Mutating a minibinder against a Burkholderia heparin lyase I family protein

The target, a heparin lyase I family protein from Burkholderia: MHGKLSTASHFIAANRGRPLGKYVNGRYFWIFAIWSFFLLSMVRPSFAESVIREPNFDNADSKISDFNGSYRLLSEGGRKFNMPYQGQSAQPQFSNRATRPGGRSLKLTIGPSAPGQKENDRSEFTLMHQGDPAGLRLGESRYIGFSIFFDEKNFPPPSGEIIVSQVWQAYKEKKTGPPAFIVMVPGKDDLSFVLATRDDTSEKSTQVPLGHVHFLRNTWNSVVLHVLPRAVNDPSGPGEIQMWLNGKYLGGAHRPWGYAVPNSVNAFDVRVGLYGNPQPVAHSVWIDQVRWGMTQESVTPN

The starting binder, 68 residues long: DDAIYRRVYKELQKRIDEWDFDSFSAYAREAIRTEAPDASPEQKREILSILQGFFFDMLEMRDQRRER

Co-folded model of the target and the binder:
């Protein structure tokens, strides 16, 4: 009903996505001088055309603008990225805690919430926007990659739910919940999370069957999502969503997700960042190597 | 550089209840036409995408407040 994080209590219809193998046949015994020639050819063309967006927080012309605490943009190389803001959220910062020596990451913070605060806190980075010609459409396969870092001081165990990535869908007669999201849940294991989807059949989300999974503290976590949204009754078949963590396939679902829209215009935002229930302590993450592309390899953080 | 984004965001804060997606998009296209006339078609699509993002973000925030 509402776009609040209390949706974590929602029920599951479990479907497993198929593991994706990069190698159809893993036994290439061509150990050979001609290999350097063909290997360079095969690696380069696919890589150049597969990544679509890779904001680079390292760039000297990267800057964050704040509209008097009301909204935020990241500007880089003439391109703008929305940084949605809500509630009690500190200014996003570039940070020297980065995946590469000498690089920068983006630090995002929510909270601490005011006493009695009812509204959620948000500080997100929008990697792809609805309406972008290169964005996500129903029936299209794309990959999201990012690195995310949690430490003890800046991400204490949450007492409520915190989304760390979402695929949100814009539509004229808007449904309020994201059709796909990764949410940190209070639980037995530190940094436990759920990947979940929504479609037109219910306001409640359905978990993707990943088993019992969690992020690691004090190290960079490499996340890849395969996204192929298809609405209920799409004649081309069900949608697909799959997740890898630190190079390991966690699982997926082969089912409708996303909402039917009247036209073929891109209606999705792709976000990495924090959206959480009010909590009395701040929560921060660092994100880096945020990528939007056509293949798993093109977006896998390194 | 950020003038159109700041101005449209301020208008959204005042007028969010007057608009639906189509009427806001018409307003945003007019703002782009008058304030960024020399932008390329690709640049104009990007500006519009950012402004529409403001609209949906603000709708989400308003809907949260009404449910509380």
């Amino acid at each position: 009903m509402h776009g609040k994080l209390s949706t974590a209590s929602h029920f599951i219809a479990a479907n497993r996505g198929r593991p994706l193998g990069k190698y159809v046949n893993g036994r290439y015994f061509w150990i050979f001088a001609i290999w350097s020639f063909f290997l360079l050819s095969m690696v380069r063309p696919s890589f150049a055309e597969s990544v679509i967006r890779e904001p680079n927080f390292d760039n000297a012309d990267s800057k964050i603008s704040d509209f008097n605490g009301s909204y935020r943009l990241l500007s880089e190389g003439g391109r703008k990225f929305n940084m949605p803001y809500q509630g009690q959220s500190a200014q996003p910062q570039f940070s020297n805690r980065a995946t590469r020596p000498g690089g920068r990451s983006l630090k995002l913070t929510i909270g601490p919430s005011a006493p009695g605060q009812k509204e959620n806190d948000r500080s997100e980075f929008t990697l792809m926007h609805q309406g972008d010609p290169a964005g996500l459409r129903l029936g299209e396969s794309r990959y999201i990659g990012f690195s995310i870092f949690f430490d003890e001081k800046n991400f204490p165990p949450p007492s409520g739910e915190i989304i760390v990535s979402q695929v949100w869908q814009a539509y004229k007669e808007k449904k309020t919940g994201p059709p796909a999201f990764i949410v940190m849940v209070p639980g037995k294991d530190d940094l436990s999370f759920v990947l979940a989807t929504r479609d037109d059949t219910s306001e409640k989300s359905t978990q993707v069957p990943l088993g019992h999974v969690h992020f690691l503290r004090n190290t960079w976590n490499s996340v890849v999502l395969h996204v192929l949204p298809r609405a209920v009754n799409d004649p081309s078949g069900p949608g697909e969503i799959q997740m890898w963590l630190n190079g390991k396939y966690l699982g997926g679902a082969h089912r409708p997700w996303g909402y039917a829209v009247p036209n073929s215009v891109n209606a999705f935002d792709v976000r990495v960042g924090l959206y959480g229930n009010p909590q009395p302590v701040a929560h921060s993450v660092w994100i880096d190597q945020v990528r939007w592309g056509m293949t798993q390899e093109s977006v896998t953080p390194n | 550089d950020d003038a159109i984004y700041r101005r449209v965001y301020k208008e959204l804060q005042k007028r969010i209840d007057e608009w639906d997606f189509d009427s806001f998009s018409a307003y945003a296209r007019e703002a782009i036409r008058t304030e960024a006339p020399d932008a390329s078609p690709e640049q104009k699509r990007e500006i519009l995408s950012i402004l529409q993002g403001f609209f949906f973000d603000m709708l989400e925030m308003r809907d949260q407040r009404r449910e509380r």

Binder helix 1 lies against a hydrophobic patch formed by target Phe67, Tyr71 and Leu73. Helix 3 runs past target Lys80 and Asn82 toward a pair of target arginines, Arg122 and Arg271. Every structure and binding outcome here is computed rather than measured. All mutations are in the binder, and each candidate builds on the best design so far, the parent sequence.

Candidate 1. Q: Asp22 in helix 2 grazes target Lys172, and Glu60 in helix 3 pairs with both arginines. Do glycine in place of Asp22 and aspartate in place of Glu60 make a weaker predicted binder?
A: No, predicted binding is about unchanged, and the parent sequence stays. Gly22 has no lasting contact. The pose shifts, with Asp60 keeping both salt bridges and touching target Trp168, so a shorter acid apparently suffices.

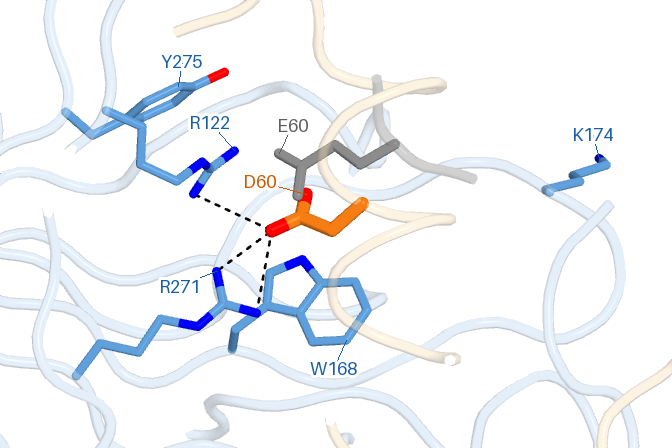
Aspartate (orange) in place of Glu60 (gray), with target Arg122, Trp168 and Arg271 (blue). Only one of the repeated predictions is pictured each time, with dashes for its possible hydrogen bonds; some don't hold up in repeat predictions, and the text doesn't count them.

Candidate 2. Q: At the binder's tail, Glu67 brushes the target's N-terminus and Arg68 hydrogen-bonds to the backbone of target Lys118. In what direction, if any, would tyrosine in place of Glu67 and lysine in place of Arg68 move predicted binding?
A: It stays roughly put, and neither is kept. Tyr67 finds no stable partner, while Lys68 swaps the hydrogen bond for a salt bridge to target Glu119, perhaps an even trade.

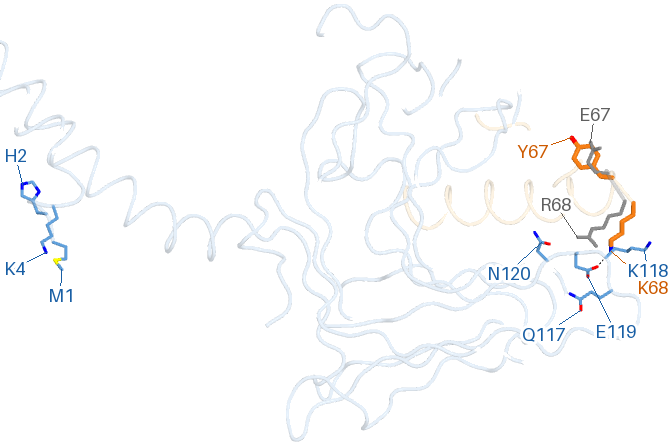
Tyrosine and lysine in place of Glu67 and Arg68, with target Met1, Lys118 and Glu119.

Candidate 3. Q: Arg6 skims target Phe67, Gly53 skims target Tyr71 and Asn82, Glu67 brushes the target's N-terminus, and Phe21 lacks regular contact. How is the computed favourability of binding affected by valine in place of Arg6, glutamate in place of Phe21, and glutamines in place of Gly53 and Glu67?
A: It goes down. Val6 meets target Phe67, Gln53 fits against target Asn82, His129 and Asp269, and the other two contribute little contact. Gln53 may crowd the interface despite hydrogen-bonding to Asp269, though its effect is not isolated.

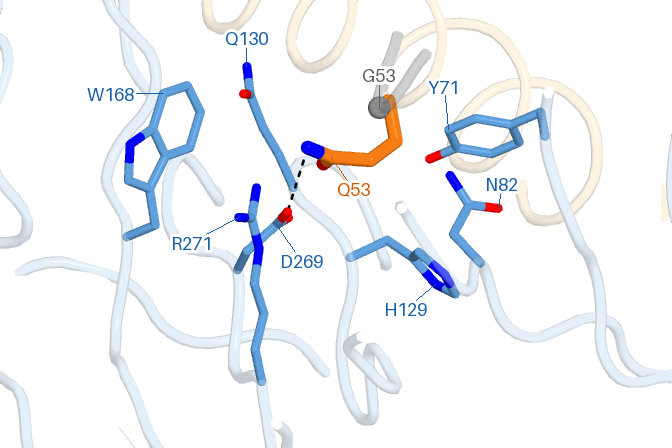
Glutamine in place of Gly53, with target Asn82, His129 and Asp269.

Candidate 4. Q: In helix 3, Ile50 rests on target Lys80, Asn82 and His129, and Gln64 hydrogen-bonds to target Gln86 and Tyr275. Do valine in place of Ile50 and glutamate in place of Gln64 make a weaker predicted binder?
A: No, a stronger one, which becomes the parent sequence. Val50 keeps the Lys80 contact and a backbone hydrogen bond to Asn82, while Glu64 adds a bond to target Asn120. A smaller side chain may fit better, or an acid may suit nearby target Arg122.

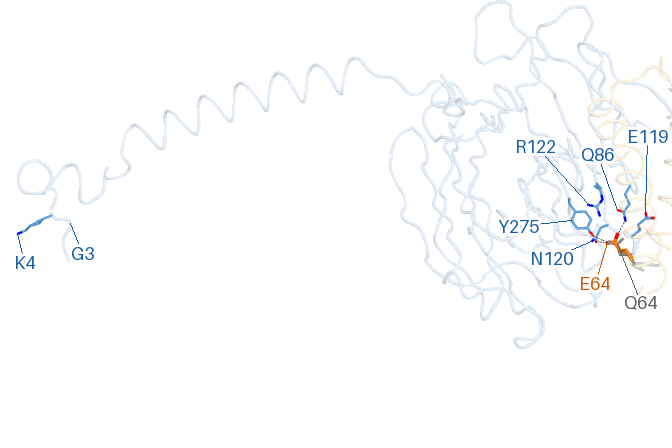
Glutamate in place of Gln64, with target Gln86, Asn120, Arg122 and Tyr275.

Candidate 5. Q: Loop residue Asp20 has no regular partner, while Asp57 touches target Pro84 and pairs with target Arg271. Which way, if any, would phenylalanine in place of Asp20 and tyrosine in place of Asp57 move predicted binding?
A: Sharply downward. No reliable pose emerges, so new contacts are unknown. Trading a salt bridge for a bulky ring is a plausible cause.

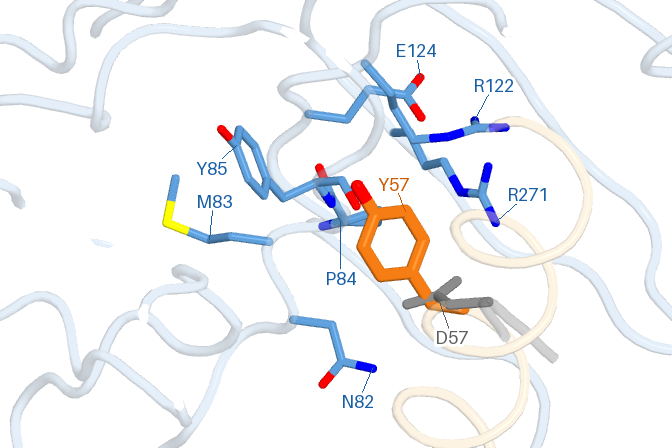
Tyrosine in place of Asp57, overlaid on the parent's pose, with target Pro84, Arg122 and Arg271.

Candidate 6. Q: Arg6 and Tyr9 lean on target Phe67, loop residue Asp38 is unengaged, and Phe56 covers target Gln130, Trp168, Ala170 and Tyr171. How is computed favourability affected by lysine in place of Arg6, phenylalanine in place of Tyr9, glycine in place of Asp38 and asparagine in place of Phe56?
A: It goes up, and all four carry forward. Lys6 stays on Phe67, Gly38 remains unengaged, Phe9 spans target Phe67, Ser70 and Tyr71, and Asn56 hydrogen-bonds to Gln130. Better ring packing or the new bond could explain the gain.

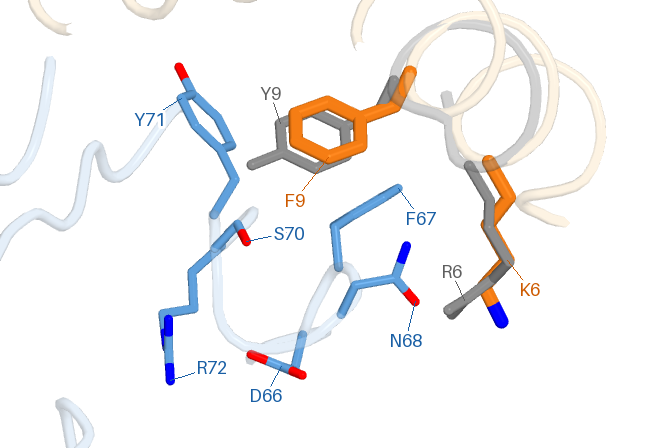
Lysine and phenylalanine in place of Arg6 and Tyr9, with target Phe67, Ser70 and Tyr71.

Candidate 7. Q: Asp57 bonds to target Tyr71 and Arg271, and Glu60 pairs with both target arginines. Do leucine in place of Asp57 and glutamine in place of Glu60 make a weaker predicted binder?
A: Yes, far weaker. Leu57 touches target Pro84 and Arg122, and Gln60 hydrogen-bonds to Arg271, but the salt bridges from both positions vanish. Neutral side chains probably leave the arginines' charge poorly balanced.

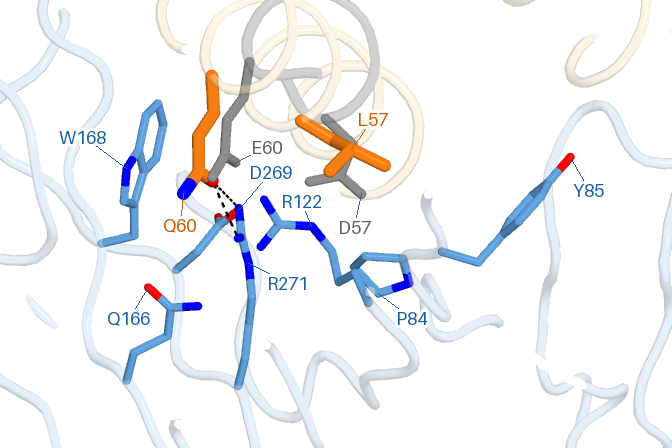
Leucine and glutamine in place of Asp57 and Glu60, with target Pro84, Arg122 and Arg271.

Candidate 8. Q: Phe9 covers the hydrophobic patch, Gly38 is unengaged, Glu42 grazes target Arg79, and Glu64 bonds to target Gln86, Arg122 and Tyr275. In what direction, if any, would leucine in place of Phe9, aspartates in place of Gly38 and Glu42, and tyrosine in place of Glu64 move predicted binding?
A: Steeply downward. Neither aspartate engages, Leu9 reaches only target Tyr71, and Tyr64 bonds to target Asn120 without a salt bridge. Reduced packing and lost charge may both contribute.

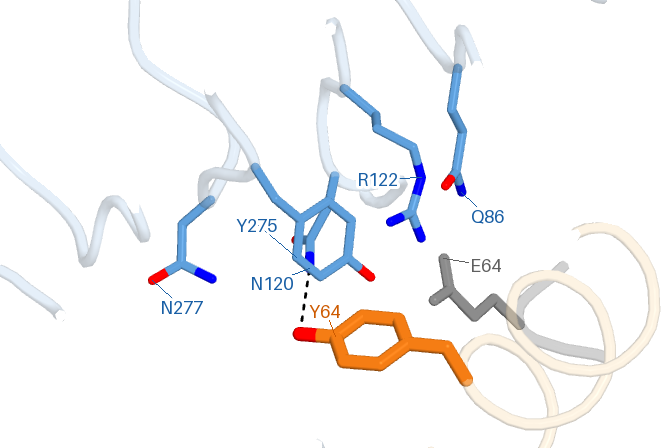
Tyrosine in place of Glu64, with target Asn120, Arg122 and Tyr275.

Candidate 9. Q: Phe9 covers the hydrophobic patch, and Val50 nestles against target Leu73 and Lys80. How is computed favourability affected by tyrosine in place of Phe9 and histidine in place of Val50?
A: It goes down. Yet Tyr9 gains a hydrogen bond to target Ser70, and His50 bonds to target Lys80, Asn82 and His129 while leaving Leu73. Burying polar groups strips away their water, a cost these bonds may not repay.

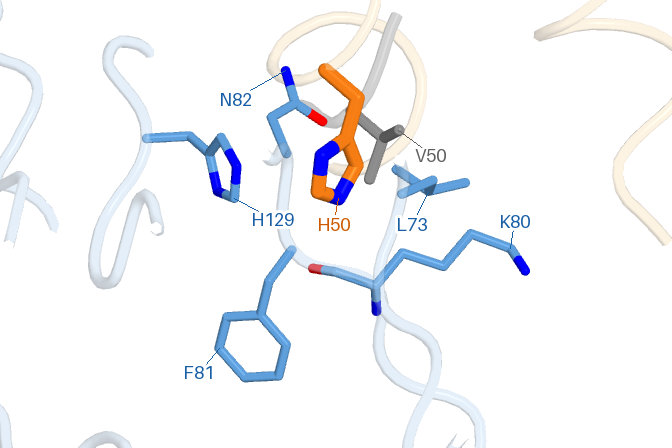
Histidine in place of Val50, with target Leu73, Lys80, Asn82 and His129.

Candidate 10. Q: Asp20 is unengaged, while Glu64 holds target Gln86, Arg122 and Tyr275. Do tyrosine in place of Asp20 and proline in place of Glu64 make a weaker predicted binder?
A: Yes, much weaker, with no trustworthy pose. Proline lacks both the charge and a backbone amide hydrogen, so it probably removes these bonds and distorts helix 3.

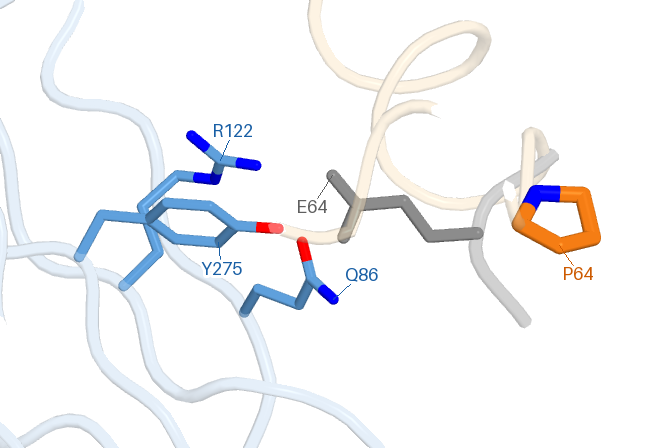
Proline in place of Glu64, with target Gln86, Arg122 and Tyr275.

Candidate 11. Q: In helix 3, Leu51 has no lasting target contact, while Phe54 lies on target Phe67, Tyr71 and Leu73. Which way, if any, would methionines in place of Leu51 and Phe54 move predicted binding?
A: Upward, and both join the parent sequence. Met51 stays unengaged and Met54 touches only Tyr71, so the contacts do not explain the gain. Flexible side chains might help the helices settle.

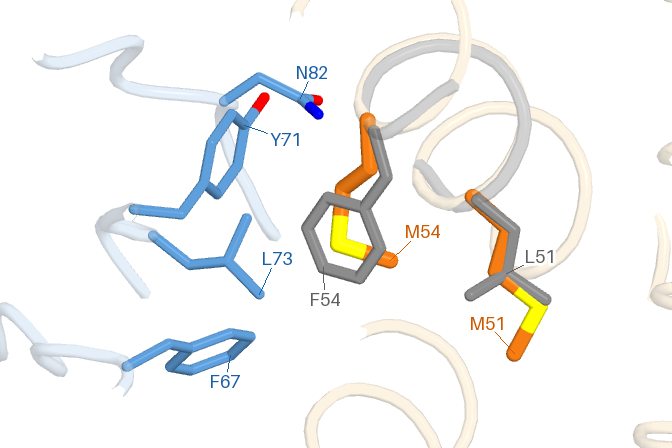
Methionines in place of Leu51 and Phe54, with target Phe67, Tyr71 and Leu73.

Candidate 12. Q: Asp2 bonds to target Ser65 and Lys80, Phe9 covers the patch, Arg45 touches target Pro133, and Glu64 pairs with target Arg122. How is computed favourability affected by glutamate in place of Asp2, lysine in place of Arg45, and methionines in place of Phe9 and Glu64?
A: It falls greatly, and the pose is too uncertain to read. Losing the ring and the acid seems likelier to matter than the two charge-preserving mutations.

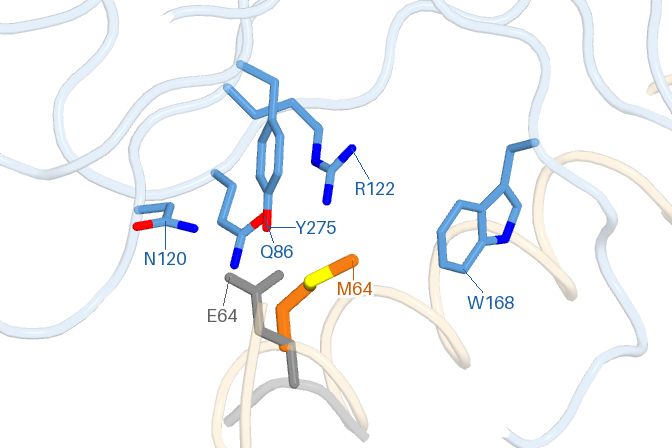
Methionine in place of Glu64, overlaid on the parent's pose, with target Gln86, Arg122 and Tyr275.

Candidate 13. Q: Met54 and Asp57 both contact target Tyr71, and Asp57 pairs with target Arg271. Do tyrosine in place of Met54 and leucine in place of Asp57 make a weaker predicted binder?
A: Yes, far weaker. Both still touch Tyr71, but Leu57 loses the hydrogen bond to it and the salt bridge. With Glu60 intact this time, suspicion falls on losing Asp57, although Tyr54 may contribute.

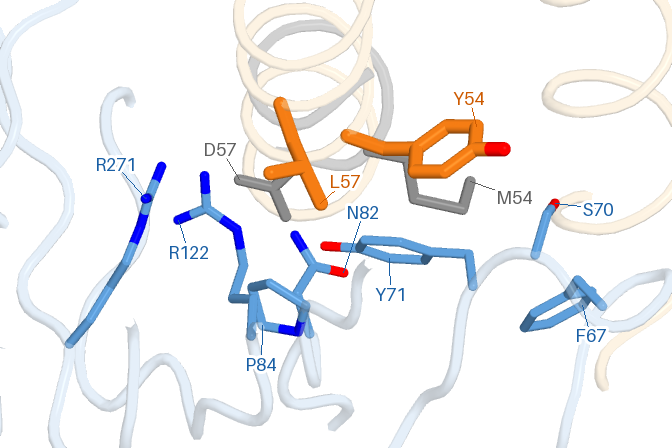
Tyrosine and leucine in place of Met54 and Asp57, with target Tyr71, Pro84 and Arg271.

Candidate 14. Q: Phe9 and Val50 contact the hydrophobic patch, while Glu64 and Arg65 pair with target Arg122 and Glu119 respectively. In what direction, if any, would tyrosine in place of Phe9, lysine in place of Val50, phenylalanine in place of Glu64 and glutamine in place of Arg65 move predicted binding?
A: Far downward. Tyr9 bonds to target Ser70 and Lys50 pairs with target Asp132, but Phe64 merely leans on target Lys118 and Glu119, and Gln65 disengages. The lost salt bridges probably outweigh the gains.

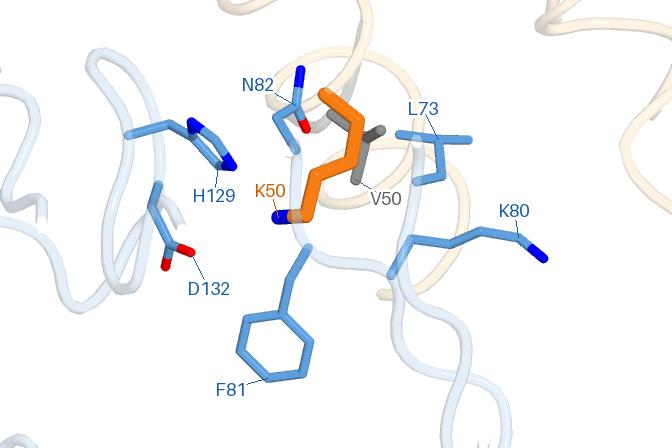
Lysine in place of Val50, with target Lys80, His129 and Asp132.

The best design is candidate 11, which inherits the mutations of candidates 4 and 6. Its interface is confidently modelled, and it is predicted to bind far better than the start: DDAIYKRVFKELQKRIDEWDFDSFSAYAREAIRTEAPGASPEQKREILSVMQGMFNDMLEMRDERRER

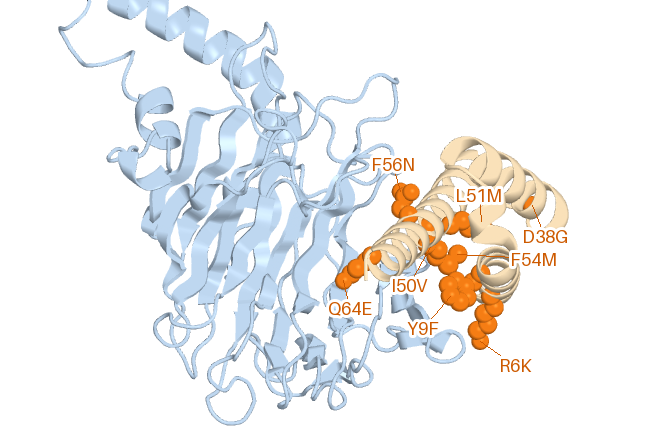
The final complex, with the target pale blue, the binder pale orange and side chains that differ from the start as orange spheres.

What does this target want? The predictions favour acids at binder positions 57, 60 and 64, on successive helical turns facing target Arg122 and Arg271, with either acid tolerated at 60. They also favour phenylalanine at 9 and compact valine at 50 on the hydrophobic patch, methionine at 54 against target Tyr71, and asparagine at 56 beside target Gln130. Binder Asp2, Glu46 and Arg65 supply further salt bridges.

Because mutations always come in groups here, each preference is an inference. The clearest warning is against neutral replacements for Asp57 or Glu64, since every candidate carrying one is predicted to bind far worse. More tentatively, the predictions discourage losing the ring at 9 and placing large polar side chains at 50 or 53, even when they add hydrogen bonds.